The binder covers a β-sheet surface of small ribosomal subunit protein uS11c from lamiids, along with neighbouring loops and the edge of a helical region. This surface mixes nonpolar side chains, including a tryptophan, an isoleucine and a valine, with polar groups and several positive charges. The binder is a helical miniprotein of 88 residues that meets it with helices 1 and 4.

Target sequence: MAKAIPRTGSRRNVRIGSRKSARRIPKGVIHVQASFNNTIVTVTDVRGRVVSWASAGTSGFKGTRRGTPFAAQTAATNAIHTVVDQGMQRAEVMIKGPGLGRDAALRAIRRSGILLTFVRDVTPMPHNGCRPPKKRRV

Starting binder sequence: SPYAERKKGRFFVELATILVEAGSVAEAVRRMKRLLIEVRRKARRTRSREIAEFGDALEEMIRRIEEENLDMGEVEGLIGEIHKRFFQ

Modelled complex:
């Protein structure tokens, strides 16, 4: 019996039925927002429309595991997978926030095959440049 | 419209930022309320029903968070629902 299960072997049929969603998105912006409790990856096109979104939570991680490097890697992979399938070739990466998942998410994005034209850290910083306020304890 | 899509996208990224940065549900709600003001102002300034609809959804999400005493994981779920509604 050479018959395959249609859902498994007939992705072309799903694509035909989703003709409107076959639009190629060659360029975009990847936003990585990381904290100690979560990492979220949001992908937009050049017009600013959100095309894909994933978080550690939507990737199945709960509680403190959402802040781990592995959760961040998984979230980035999930968010990126969709846009790679839509033909994204170039992207800017905007990274915001501290957290253990920041570098892991970036590494996953770098491995995706999308050309990263630049990576910018947009984390807000105190106004006094990099000089923290004087501490008067002890 | 292309303008509304861009503005909703910017607002959604800010919403995701709030989710990630807030140290508590109370802080997240406070920041979401400030974002709602910006959304409402932009909707009025541009006379955009699409942006106003996004504002309505954000306002309802805030109400649910407060009335149902949701935790941050549940807030994340509601943000995922906004993504599906406006960008799927």
């Amino acid at each position: 019996m050479a018959k395959a299960i249609p859902r498994t072997g007939s992705r072309r049929n799903v694509r035909i039925g989703s003709r409107k969603s076959a639009r190629r998105i060659p360029k975009g912006v990847i936003h990585v927002q990381a904290s100690f409790n979560n990492t979220i990856v949001t992908v937009t096109d050049v017009r600013g429309r959100v095309v894909s979104w994933a978080s550690a939570g939507t990737s199945g991680f709960k509680g403190t595991r959402r802040g781990t490097p592995f959760a961040a890697q998984t979230a980035a992979t999930n968010a990126i997978h969709t846009v790679v399938d839509q033909g994204m070739q170039r992207a800017e990466v905007m990274i915001k926030g501290p957290g253990l998942g920041r570098d892991a998410a970036l590494r996953a994005i770098r491995r995706s095959g999308i050309l990263l034209t630049f990576v910018r850290d947009v984390t807000p910083m105190p106004h006094n440049g990099c000089r923290p306020p004087k501490k008067r304890r002890v | 419209s292309p303008y509304a899509e861009r503005k909703k996208g910017r607002f959604f990224v800010e919403l995701a930022t709030i989710l990630v940065e807030a140290g508590s549900v109370a802080e997240a709600v406070r920041r979401m309320k400030r974002l709602l003001i910006e959304v409402r102002r932009k909707a009025r300034r541009t006379r955009s029903r699409e942006i106003a609809e996004f504002g309505d959804a954000l306002e309802e999400m805030i109400r649910r968070i407060e009335e149902e005493n949701l935790d941050m994981g549940e807030v994340e779920g509601l943000i995922g629902e906004i993504h599906k509604r406006f960008f799927q």

All structures and binding outcomes described here are predicted rather than measured. Each trial makes an edit to the baseline, the best design up to that point, and is compared with it.

## Trial 1: A16Y

A16Y weakens the modelled interaction. In the baseline, this helix 1 alanine rests against the target's I40, while the tyrosine variant cannot be placed reliably on the target. The ring probably needs more room than there is between helix and sheet.

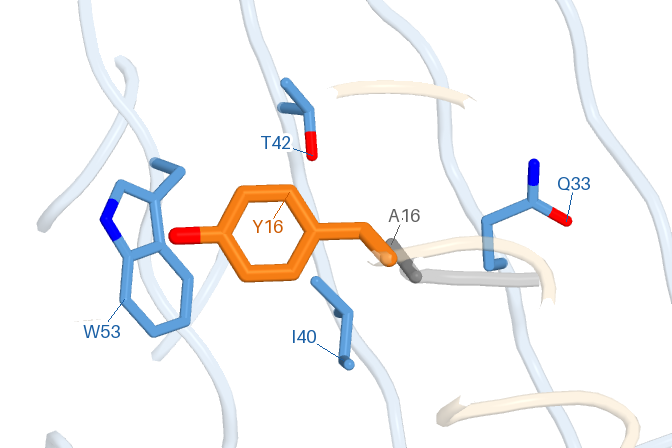
A16Y, with the old side chain in gray, the new one in orange, and target residues Q33, I40, T42 and W53 in blue. In every panel, a dashed line is a polar contact in that particular model; only those that persist from model to model count as bonds in the text.

## Trial 2: L19H

L19H comes out behind in the prediction. The leucine, a turn further along helix 1, also touches the target's I40, and with histidine the binding arrangement becomes uncertain. A polar ring is likely a poorer partner for isoleucine than a hydrocarbon side chain.

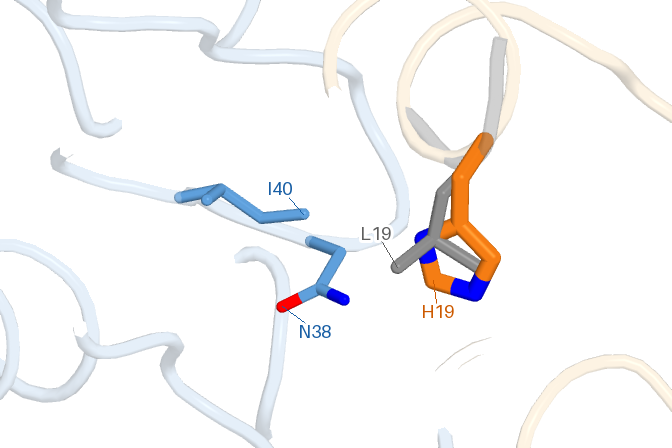
L19H beside target residues N38 and I40.

## Trial 3: G55A

With G55A, predicted binding is essentially unchanged. The position lies in binder helix 3, where neither residue keeps a consistent contact with the target. Alanine generally suits a helix better than glycine, but no advantage shows here, and the edit is not kept.

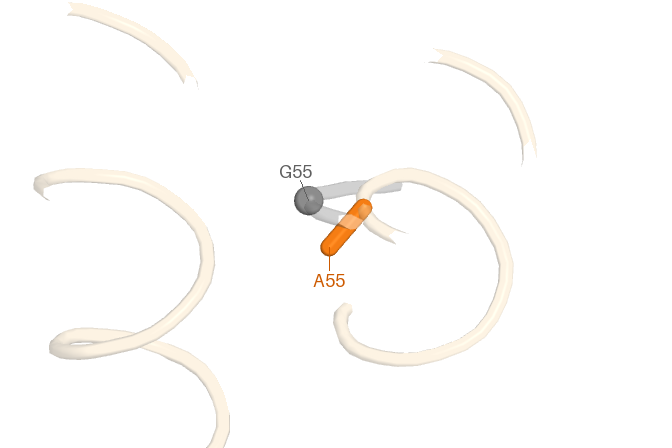
G55A, with no target residue close enough to be drawn.

## Trial 4: E76M

Predicted binding is weaker with E76M. From helix 4, the glutamate hydrogen-bonds to the target's N38, S55 and G57 backbone, and forms a salt bridge with its R66. The variant has no dependable docking position, plausibly because methionine offers similar reach without the charge or hydrogen bonding of a carboxylate.

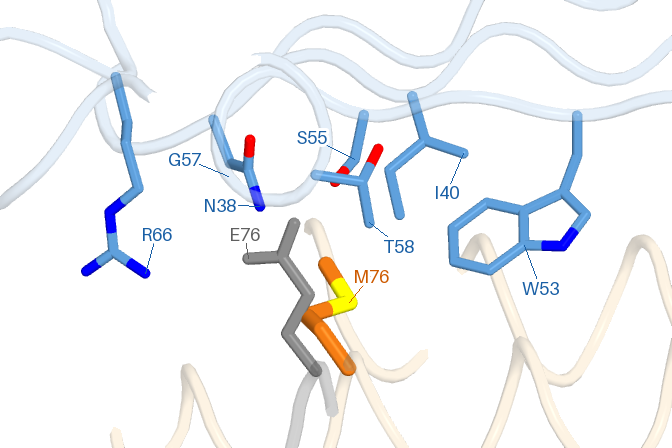
E76M among target residues including N38, S55, G57 and R66.

## Trial 5: G9Y

G9Y falls behind the baseline in the prediction. This helix 1 glycine only grazes the target's G48 and V50, and tyrosine leaves the complex poorly defined. Sparse contact need not mean spare room: the helix may pass too near the target to admit a ring.

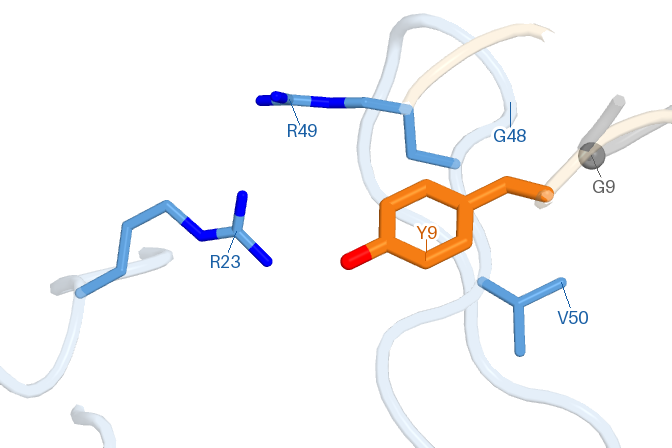
G9Y near target residues R23, G48, R49 and V50.

## Trial 6: A16K

The modelled interaction gets weaker with A16K. Alanine's contact with the target's I40 gives way to an unresolved fit. Lysine adds a charge beside a nonpolar residue, but since tyrosine also does poorly, size may be the shared problem.

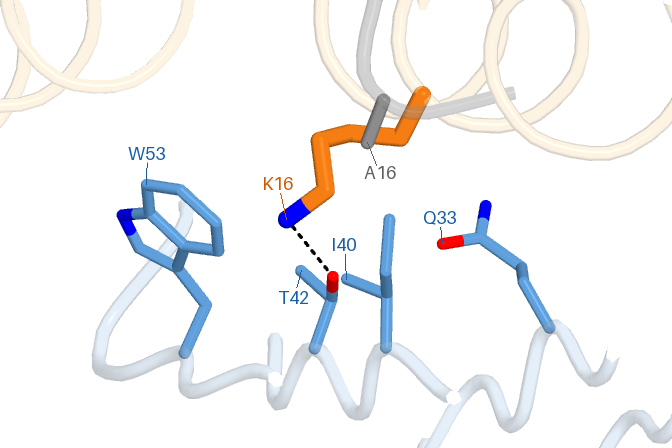
A16K facing target residues Q33, I40, T42 and W53.

## Trial 7: L19R

L19R gives weaker predicted binding. Leucine provides a nonpolar neighbour for the target's I40, whereas arginine yields no trustworthy placement. As with histidine, polarity may be unwelcome here, and the target's nearby R66 could also repel the new charge.

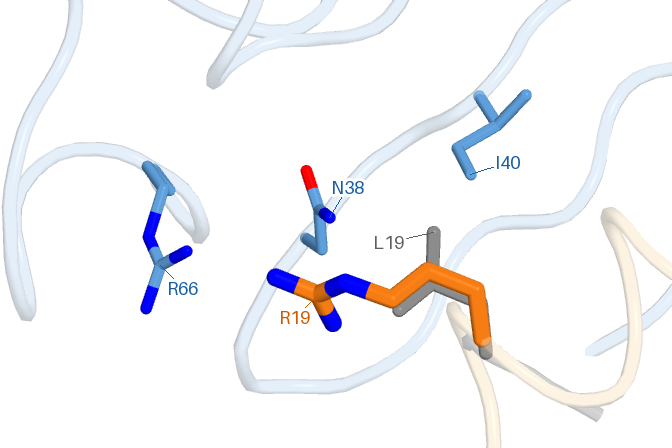
L19R with target residues N38, I40 and R66.

## Trial 8: E21D

In the prediction, E21D comes out behind. The helix 1 glutamate forms a salt bridge with the target's K96, and with aspartate the binder's position is in doubt. The charge is the same, which suggests that glutamate's extra methylene is needed to reach the lysine.

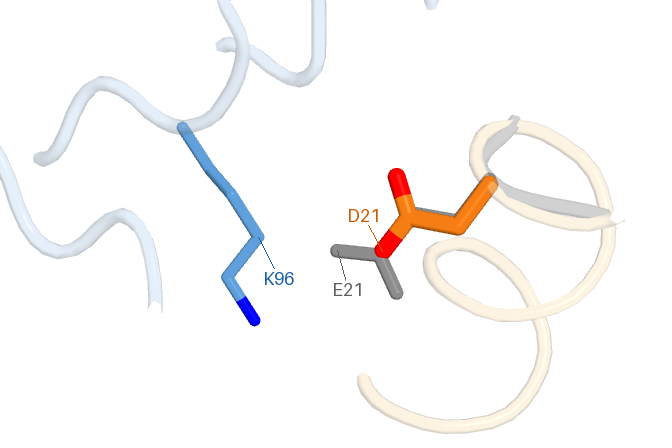
E21D opposite target residue K96.

## Trial 9: A16P

A16P makes the modelled interaction weaker. No convincing complex replaces the one in which alanine meets the target's I40. Proline is compact, but it lacks a backbone NH and tends to bend a helix, so it may distort this stretch of helix 1. The starting design is still the baseline.

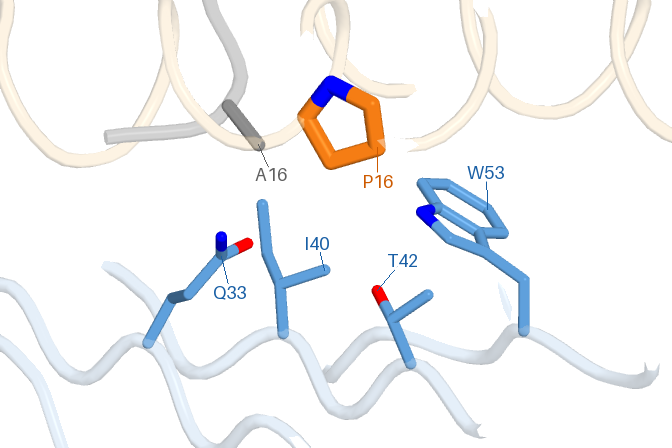
A16P alongside target residues Q33, I40, T42 and W53.

## Trial 10: E5M

Predicted binding is much stronger with E5M, which joins the baseline. Both side chains lie against the target's R49 from the start of helix 1. Glutamate might seem the natural partner for arginine, but it makes no salt bridge here, and methionine may better suit the arginine's hydrocarbon stem.

Helix 4 contacts also change. The binder's H83 gains contact with target V50 and a hydrogen bond to its backbone, and the binder's F87 gains a backbone hydrogen bond to target R49. Meanwhile, binder E76 loses its hydrogen bonds to the target's N38 and G57. Part of the benefit may therefore come from a small shift in how the whole binder sits.

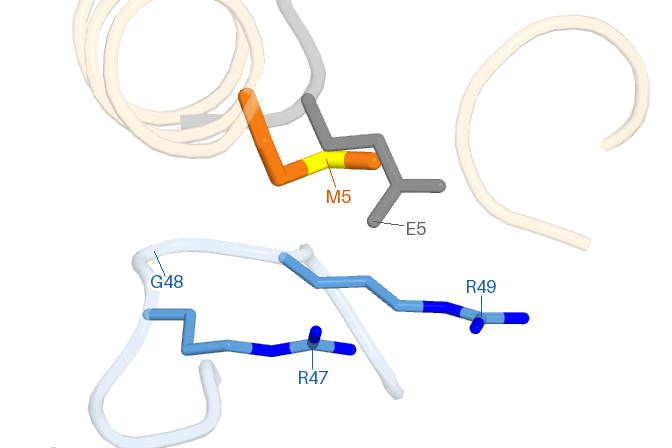
E5M next to target residues R47, G48 and R49.

## Trial 11: E76R

E76R comes out far behind in the prediction. In the current baseline, the glutamate touches the target's W53, G57 and T58, and hydrogen-bonds to its S55 and T58 backbone. With arginine, no reliable arrangement emerges. Swapping a hydrogen-bond acceptor for a longer, positive donor probably conflicts with this site near target R66.

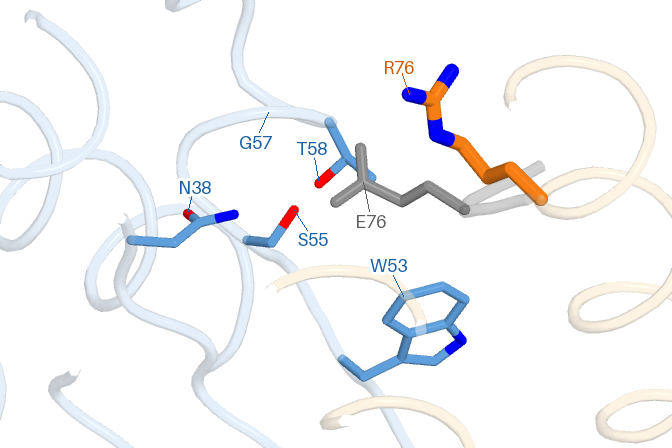
E76R with target residues N38, W53, S55, G57 and T58.

## Trial 12: F87I

The modelled interaction gets much weaker with F87I. At the end of helix 4, phenylalanine lies against the target's R49 and V50 and makes a backbone hydrogen bond to that arginine. The isoleucine variant cannot be positioned with any certainty. Being hydrophobic is apparently not enough, and the broad, flat ring may be what fits.

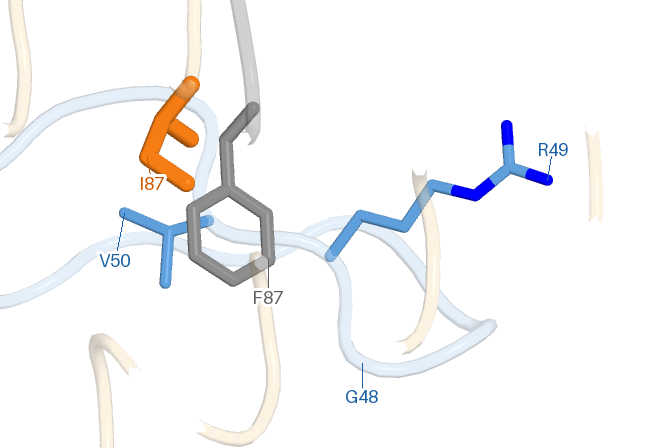
F87I beside target residues G48, R49 and V50.

## Trial 13: E76D

E76D sharply weakens predicted binding. Aspartate keeps the hydrogen bond to the target's S55 but loses glutamate's contacts with target W53, G57 and T58. The binder's L19 also parts from target I40. Charge alone does not preserve the interface, so reach seems to matter too.

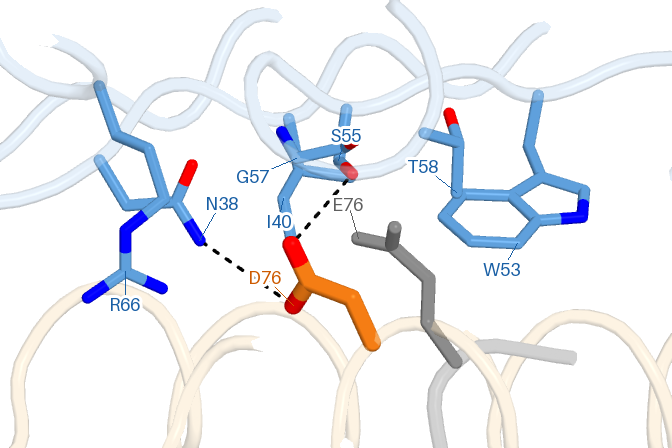
E76D among target residues including I40, W53, S55, G57 and T58.

## Trial 14: F87D

With F87D, the design drops far behind in the prediction. The ring that covers the target's R49 and V50 is gone, and the binding geometry is unsettled. Aspartate could in principle pair with the arginine, but that prospect does not appear to offset the lost nonpolar surface.

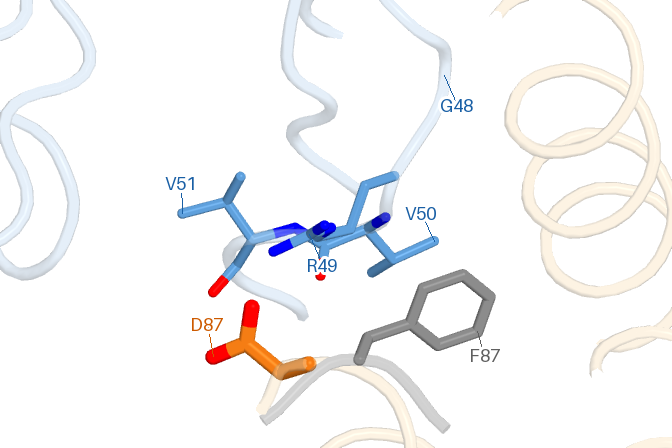
F87D near target residues G48, R49, V50 and V51.

## Trial 15: V20A

V20A strengthens the modelled interaction and is carried forward with E5M. The helix 1 valine touches the target's Q33, A34, S35 and I40. Alanine keeps the contacts with Q33 and I40, as well as the backbone hydrogen bond to S35.

Elsewhere, binder L19 gains contact with target W53, binder A16 leaves target I40, and binder V13 and T17 lose their hydrogen bonds to target Q33. A smaller side chain may let the helix settle more comfortably, but the contacts alone do not explain the gain.

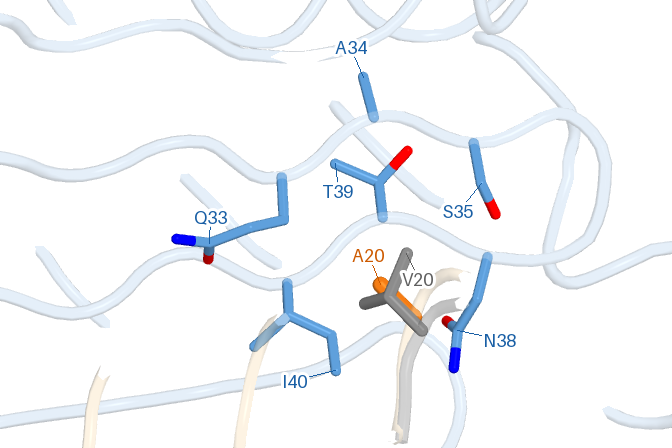
V20A facing target residues including Q33, A34, S35 and I40.

## Trial 16: F87V

Predicted binding is far weaker with F87V. Without phenylalanine against the target's R49 and V50, the binder has no well-defined position. Valine, like isoleucine, is β-branched and less suited to a helix, and it probably cannot span the surface that the ring covers.

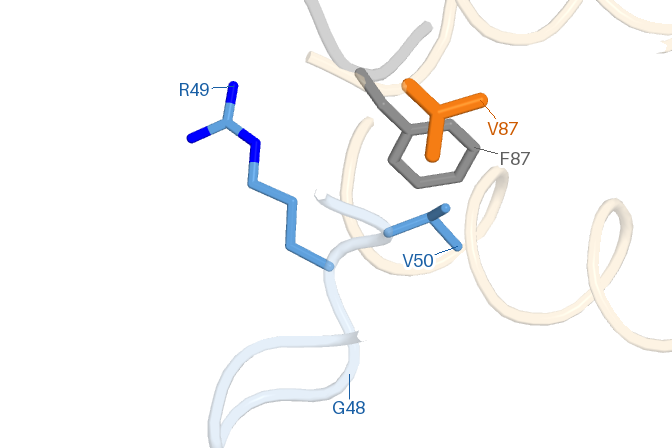
F87V alongside target residues G48, R49 and V50.

## Trial 17: L19H

L19H, now made on the E5M/V20A baseline, comes out far behind in the prediction. Leucine contacts both I40 and W53 of the target, while histidine merely brushes its N38, I40 and R66. This supports the inference that a polar side chain is a poor match for this nonpolar patch.

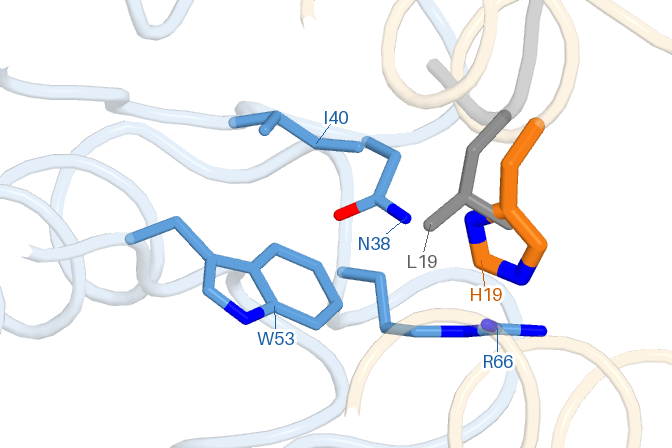
L19H with target residues N38, I40, W53 and R66.

## Trial 18: I79M

I79M comes out ahead in the prediction and becomes part of the baseline. Both residues meet the target's W53 from helix 4, and the flexible, unbranched methionine may adapt better to the indole ring. Binder E76 regains its hydrogen bond to target N38 but loses contact with target G57, and binder L19 moves off target I40 and W53. The gain could thus reflect a wider adjustment as well as local fit.

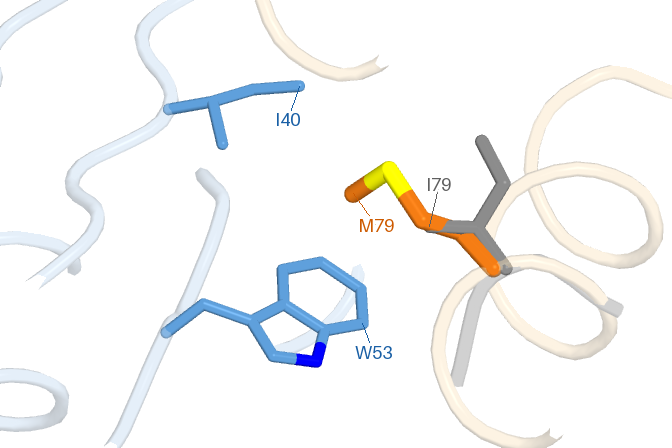
I79M next to target residues I40 and W53.

## Trial 19: E76Y

E76Y leaves the modelled interaction much weaker. Glutamate hydrogen-bonds to the target's N38 and S55. Tyrosine keeps the bond to N38 and leans against target G57 and T58, but gives up the bond to S55. The added surface apparently cannot stand in for a well-placed carboxylate.

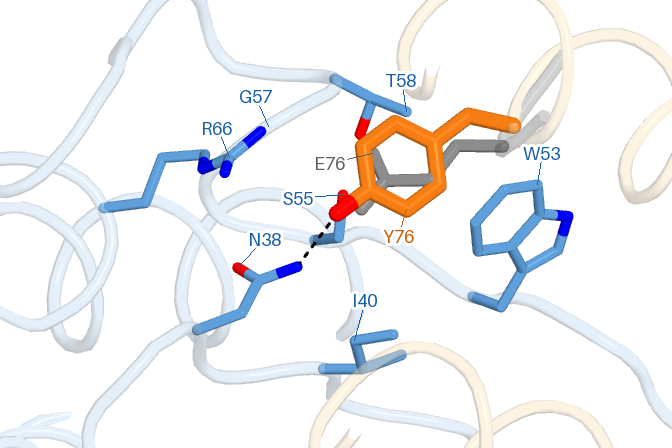
E76Y among target residues including N38, S55, G57 and T58.

## The best design

The best design overall is E5M/V20A/I79M. Its predicted binding is much stronger than that of the starting design, and its interface is modelled with confidence.

Final binder sequence: SPYAMRKKGRFFVELATILAEAGSVAEAVRRMKRLLIEVRRKARRTRSREIAEFGDALEEMIRRIEEENLDMGEVEGLMGEIHKRFFQ

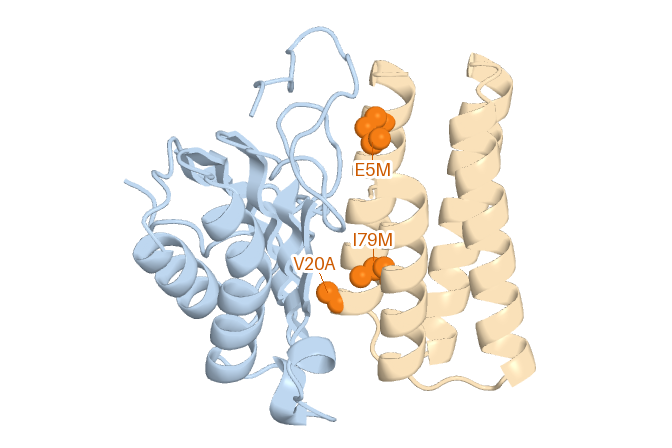
The whole final complex, with the target in pale blue, the binder in pale orange and the side chains changed by E5M/V20A/I79M as orange spheres.

## What this target wants from a binder

The predictions favor two helices that cover the nonpolar part of the sheet and its adjoining loop. On the binder, F12 meets the target's T42, V50 and W53, M79 meets its W53, and H83 spans its V50 and W53. Binder M5 and F87 both lie against target R49. Methionine is preferred to glutamate at binder position 5 and to isoleucine at 79, and phenylalanine at 87 is far ahead of isoleucine, valine or aspartate.

Where helix 1 runs close to the target, the predictions favor small side chains: glycine at 9 and alanine at 16 and 20. Leucine does better than histidine or arginine at binder position 19, although it has no steady target contact in the final model.

At the polar edges, they favor glutamate at binder position 21, paired with target K96, and at 76, hydrogen-bonded to target N38 and S55. The binder's R6, V13, T17 and A22 complete the interface but, like its F12 and H83, are untested by edits.

The changes to avoid, according to the predictions, are bulk at binder positions 9 and 16, proline at 16, polar or positive side chains at 19, loss of the aromatic ring at 87, and replacement of the glutamate at 21 or 76, even by aspartate.